Recognition of a Pseudoalteromonas DUF6968 protein by a nanobody

The only cysteine in the binding site lay on a strand, where its backbone paired with the third binding loop (CDR3) of a 112-residue nanobody. It belonged to the target, a DUF6968 domain-containing protein from Pseudoalteromonas. All structures and binding changes described here were computed predictions, not experimental observations.

Target sequence: MNELAPISNIFSTLIASREFELFNCTGTEKVTVEIGTPVNDVETVSGYDWRCPIKIIIGSKIINDRACGVDSFQALSIAMNQLIKLRLETIAQEKEATIRLYSEEYDFEL

Starting nanobody: EVQLVESGGGLVQAGGSLRLSCVASGITYPPYHMAWYRQPPGNERDWVATIYFDGTAYADSVKGRFTVSRDNAKNTLYLQMNSLEPEDTATYYCWDRYLDIWGQGTLVTVSS

Residues were numbered sequentially along each chain, not by an antibody scheme. Each candidate was made by editing the parent sequence, meaning the best nanobody up to that point.

1. The first candidate had lysine in place of His33 (CDR1) and glutamine in place of Asp54 (CDR2). His33 had hydrogen-bonded to target Asp49, and Asp54 to target Thr44 and Ser46. The model estimated that the edits greatly diminished binding. No reliable bound structure emerged; lost polar contacts were a plausible cause, but neither edit could be singled out.

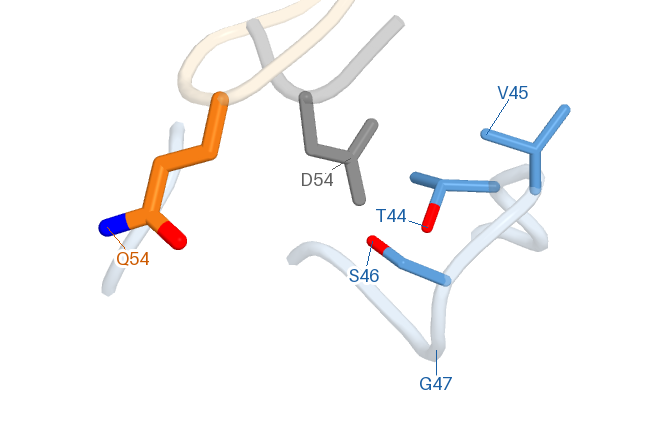
Glutamine (orange, new) in place of Asp54 (gray, old), with target Thr44, Val45 and Ser46 (blue). In every panel, a dashed line is a polar contact in that particular model; only those that persist from model to model count as bonds in the text.

2. Glutamate in place of Pro30 and asparagine in place of Tyr32 changed two CDR1 residues that lacked lasting target contacts. With these edits, the binder appeared in the model to match the parent sequence. Neither new residue engaged the target, which probably explained the tolerance.

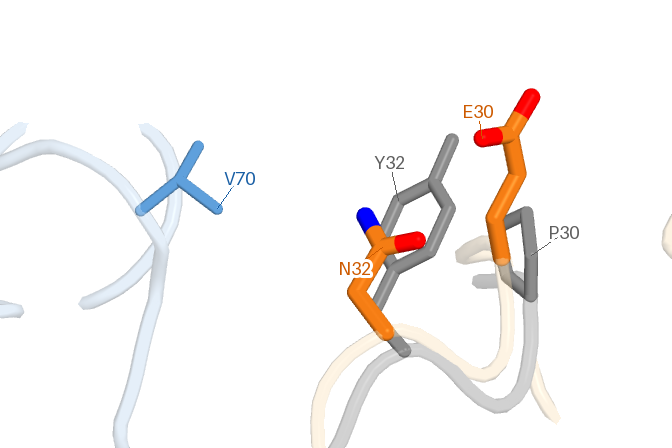
Asparagine in place of Tyr32 and glutamate in place of Pro30, with target Val70.

3. Lysine in place of Tyr29, which had rested against target Ile78, accompanied asparagine in place of Asp54, the partner of target Thr44 and Ser46. Binding, the model predicted, would be severely compromised. The complex could not be placed with confidence. A charge beside hydrophobic Ile78, or loss of the binder's carboxylate, might have been responsible.

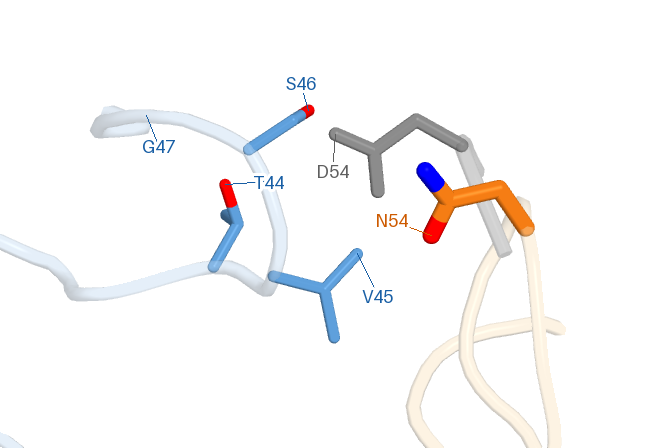
Asparagine in place of Asp54, with target Thr44, Val45 and Ser46.

4. CDR1 received threonine in place of Gly26, whose backbone had hydrogen-bonded to target Gln82, and valine in place of Ile27, which had grazed that residue. This pair was predicted to bind far more loosely. No dependable complex was obtained; possibly a branched residue could not adopt the backbone shape that glycine allowed.

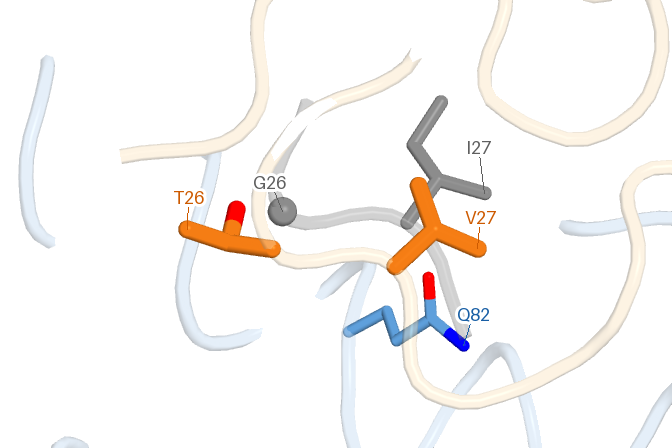
Valine in place of Ile27 and threonine in place of Gly26, with target Gln82.

5. CDR3 received isoleucine in place of Leu99 and alanine in place of Ile101. Leu99 had nestled among target Ile78, Gln82 and Leu83, and Ile101 against target Leu86. Computed affinity decreased relative to the parent sequence. Ile99 packed only against Leu83, and Ala101 scarcely reached Leu86, suggesting poorer coverage of this largely hydrophobic helical surface.

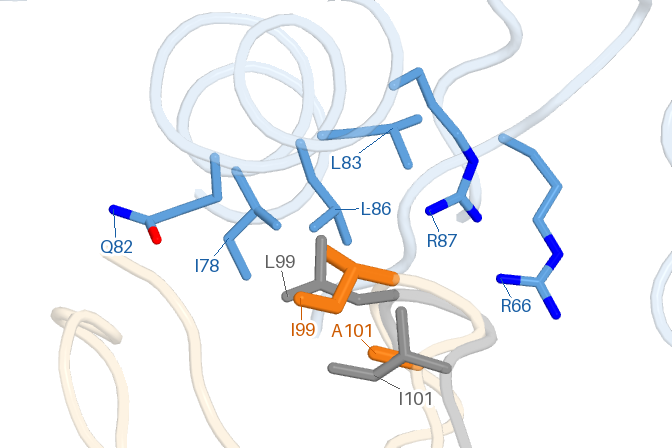
Isoleucine in place of Leu99 and alanine in place of Ile101, with target Ile78, Gln82, Leu83 and Leu86.

6. CDR2 received lysine in place of Gly55, which had no stable contact, and isoleucine in place of Tyr58, which had brushed target Met1. The edits raised predicted affinity, and this candidate became the parent sequence. Lys55 lay along target Val45 and Ser46 and hydrogen-bonded to the serine, while Ile58 stayed marginal. Binder Tyr52 also took over from His33 in bonding to target Asp49. Lysine's reach was the likelier explanation, although it was not tested alone.

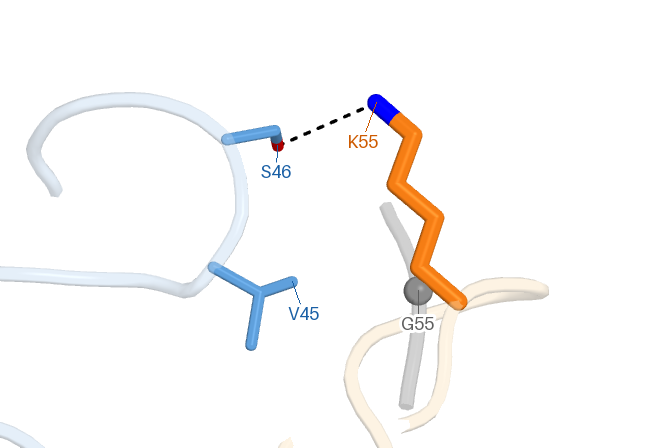
Lysine in place of Gly55, with target Val45 and Ser46.

7. Phenylalanine in place of Tyr52 came with asparagine in place of Asp100. Tyr52 had touched target Thr44 and Val45 and bonded to Asp49; Asp100 had lain against target Arg66, near the like charge of Asp65. The model estimated diminished binding. Asn100 hydrogen-bonded to Asp65, but Phe52 kept only Val45. Losing the tyrosine hydroxyl may have outweighed any electrostatic relief.

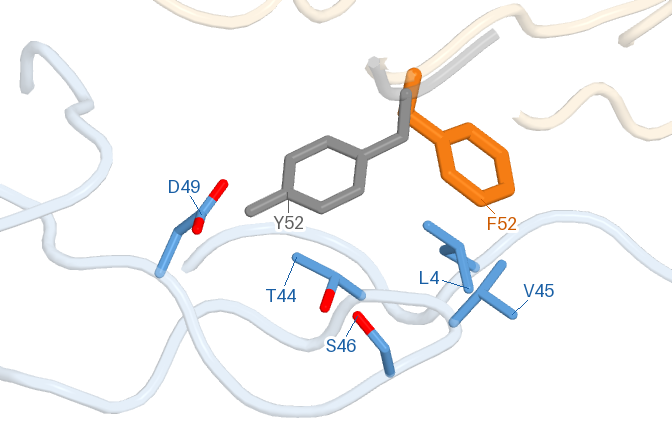
Phenylalanine in place of Tyr52, with target Thr44, Val45 and Asp49.

8. Valine in place of Tyr29, the neighbor of target Ile78, was paired with threonine in place of Ile58, which had skimmed target Met1. So edited, the modelled binder underperformed the parent sequence. Val29 still reached Ile78, but binder Leu99 lost its packing on target Ile78 and Leu83. The smaller side chain perhaps supported CDR3 less well.

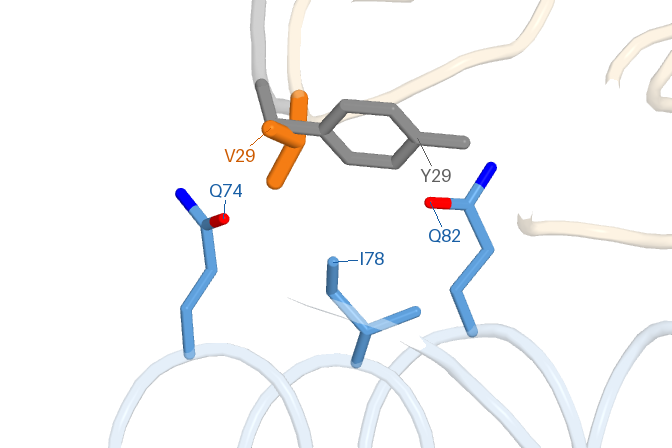
Valine in place of Tyr29, with target Gln74, Ile78 and Gln82.

9. Aspartate in place of Tyr32, which by then touched target Val70, accompanied glycine in place of Asp100, the neighbor of target Asp65 and Arg66. Binding was expected to be essentially untouched. Both positions largely gave up their contacts, and binder Tyr98 lost its bond to target Asp49. Reduced repulsion from Asp65 may have offset these losses.

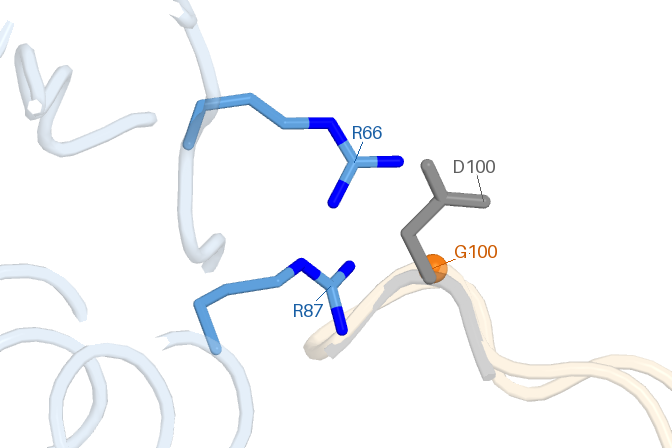
Glycine in place of Asp100, with target Arg66 and Arg87.

10. This candidate carried arginine in place of Tyr52, the hydrogen-bond partner of target Asp49, and leucine in place of Ile58, at the fringe of target Met1. It was predicted to bind about as tightly as the parent sequence. Arg52 formed a salt bridge with Asp49, while Leu58 remained peripheral. One hydrogen-bond donor could apparently stand in for another.

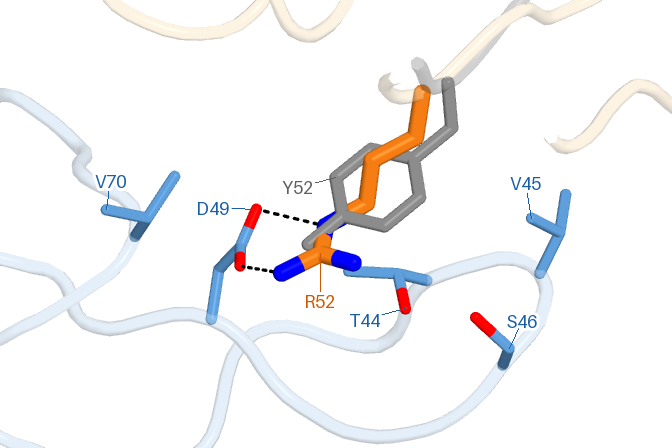
Arginine in place of Tyr52, with target Thr44, Val45 and Asp49.

11. Glutamine in place of Thr50, which had no persistent partner, joined leucine in place of Ile101, by then only lightly touching target Leu86 and Arg87. Computed affinity was roughly maintained. Gln50 met target Leu4 and Leu101 met Leu86, while binder His33 left target Thr44. The added packing brought no evident gain, and the parent sequence stood.

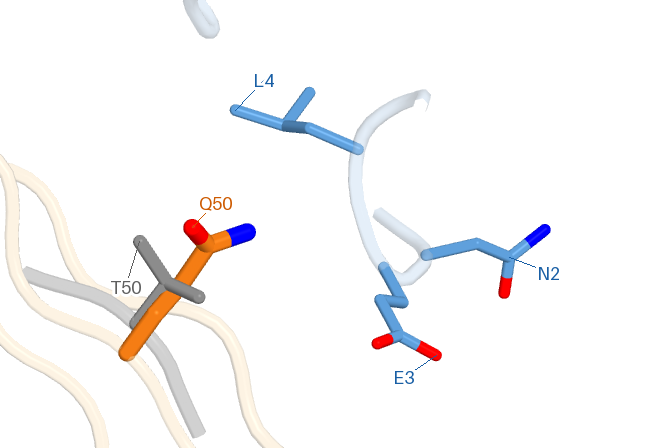
Glutamine in place of Thr50, with target Asn2, Glu3 and Leu4.

12. Leucine in place of Tyr32, which had leaned on target Val70, came with histidine in place of Tyr98, which had bonded to target Asp49 and covered Cys68 through Val70. The edits lowered predicted affinity. Leu32 retained Val70, and His98 kept the backbone pairing with Cys68 but lost Asp49. The cost possibly arose because neither position then bonded to that carboxylate.

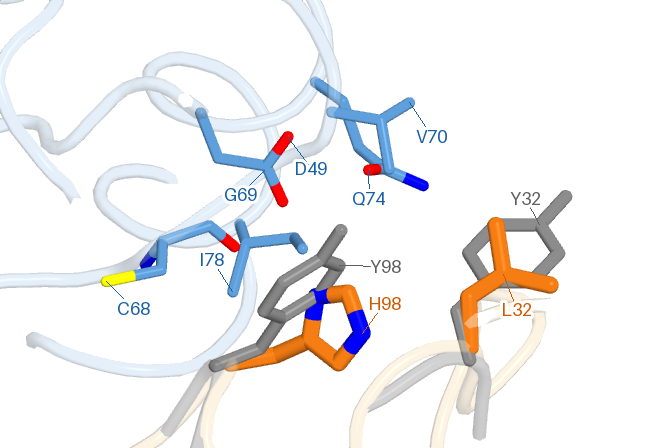
Histidine in place of Tyr98 and leucine in place of Tyr32, with target Asp49, Cys68 and Val70.

13. Tryptophan in place of Tyr29, which had contacted target Ile78, was combined with tyrosine in place of Trp95, a CDR3 residue grazing target Arg66. The model estimated weaker binding. Both contacts persisted, but binder Tyr98 lost its backbone bond to target Cys68. The altered ring sizes may have shifted CDR3 along that strand.

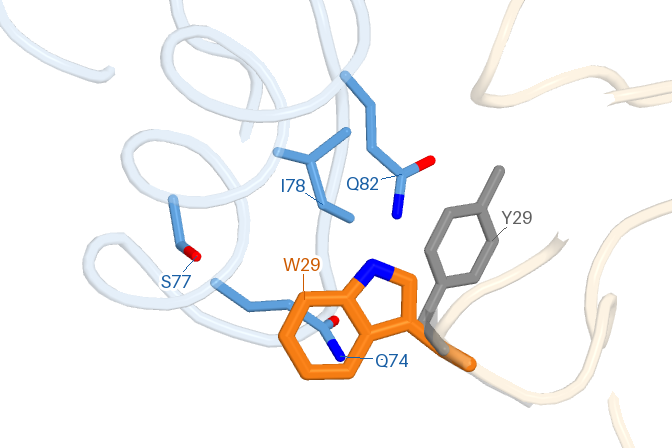
Tryptophan in place of Tyr29, with target Gln74, Ile78 and Gln82.

14. CDR3 received glutamine in place of Tyr98, which had spanned target Asp49 and Cys68 through Val70, and asparagine in place of Asp100, beside target Asp65 and Arg66. With these edits, the modelled binder appeared to outbind the parent sequence, and replaced it. Gln98 kept only the backbone pairing with Cys68, while binder Tyr32 took up Asp49 and Gly69 on the target. Asn100 bonded to Asp65 and, through its backbone, to target Arg87. Relief of repulsion and compensation by Tyr32 plausibly both contributed.

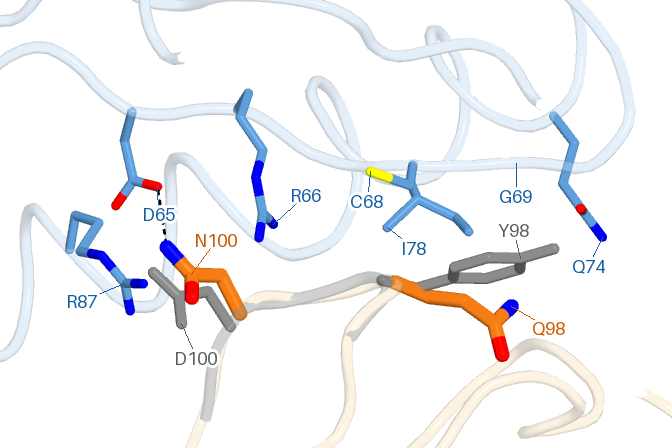
Glutamine in place of Tyr98 and asparagine in place of Asp100, with target Asp65, Arg66, Cys68 and Arg87.

15. Leucine in place of Ile27, in glancing contact with target Gln82, accompanied leucine in place of Phe53, a CDR2 residue resting on target Val70. By the model's estimate, binding would be compromised. Leu27 remained marginal and Leu53 made no lasting contact, suggesting that the aromatic ring had supplied useful reach.

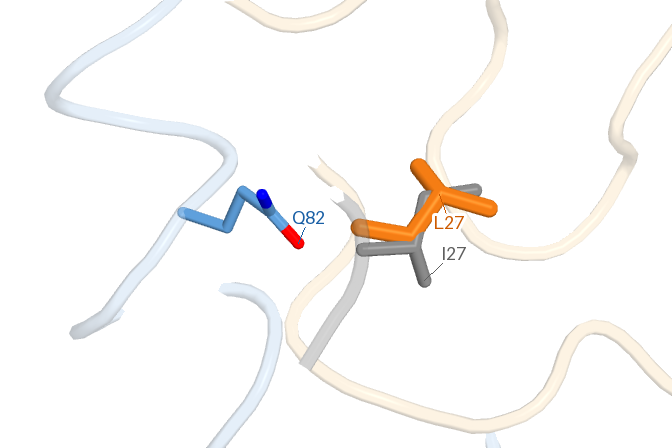
Leucine in place of Ile27, with target Gln82.

16. Tyrosine in place of Gln98, the backbone partner of target Cys68, came with glutamate in place of Asn100, which had bonded to target Asp65 and Arg87. This candidate was predicted to bind far more loosely. Tyr98 regained its earlier contacts at the expense of binder Tyr32, and Glu100 traded both bonds for a salt bridge with target Arg66. Returning an acid to the vicinity of Asp65 may have cost more than the bridge repaid.

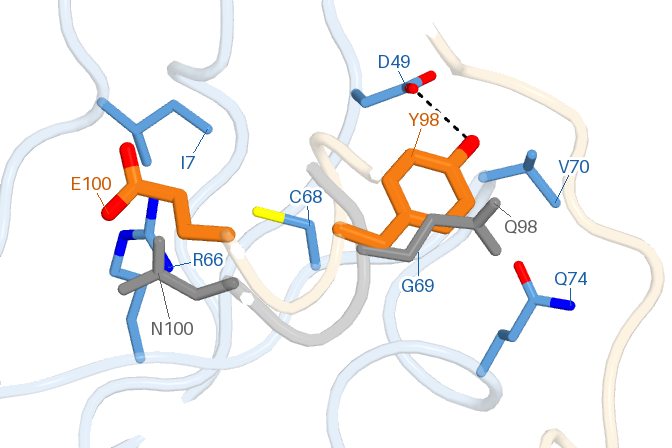
Tyrosine in place of Gln98 and glutamate in place of Asn100, with target Asp49, Arg66 and Cys68.

17. CDR1 received glutamine in place of Thr28, which had hydrogen-bonded to target Gln82, and aspartate in place of His33, which had touched target Thr44. Computed affinity increased over the parent sequence, and both edits were kept. Gln28 merely packed against Gln82, and Asp33 sat near the like charge of target Asp49. Although binder Thr50 and Tyr52 gained packing on target Val45 and Ser46, respectively, the contacts did not readily explain the improvement.

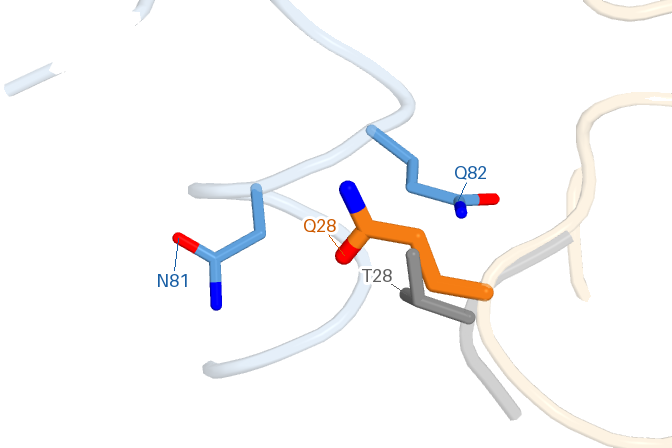
Glutamine in place of Thr28, with target Asn81 and Gln82.

Candidate 17 was the best overall and was predicted to bind far better than the starting nanobody. It carried the edits from candidates 6, 14 and 17: Gln28, Asp33, Lys55, Ile58, Gln98 and Asn100.

Final nanobody: EVQLVESGGGLVQAGGSLRLSCVASGIQYPPYDMAWYRQPPGNERDWVATIYFDKTAIADSVKGRFTVSRDNAKNTLYLQMNSLEPEDTATYYCWDRQLNIWGQGTLVTVSS

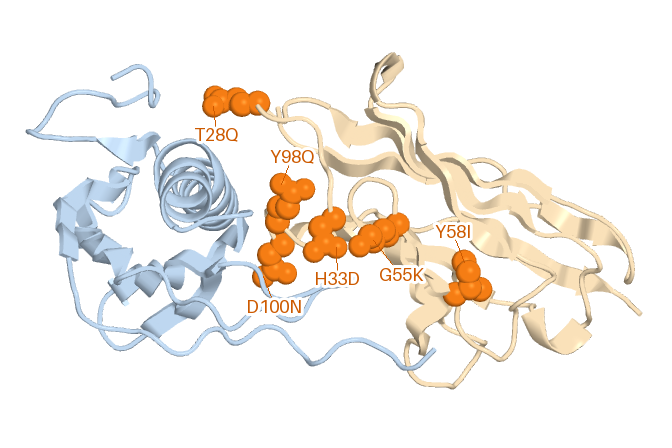
The final complex, with target in pale blue, binder in pale orange and changed side chains as orange spheres.

Because edits came in pairs, individual preferences remained inferences. In CDR3, the predictions favored backbone pairing between position 98 and target Cys68, leucine at 99 against the helical surface, and a neutral amide at 100 beside target Asp65. Glutamine served at 98 when binder Tyr32 could reach target Asp49. In the other loops, they favored tyrosine at 29 against target Ile78, a donor such as tyrosine or arginine at 52 for Asp49, phenylalanine at 53 for target Val70, and lysine at 55 for target Ser46. Framework Tyr37 and Trp47, never edited, held the target's amino terminus.

The predictions disfavored candidates that replaced binder Gly26, Tyr29 or Asp54, reduced hydrophobic packing at 53, 99 and 101, removed the donor at 52, or combined tyrosine at 98 with glutamate at 100.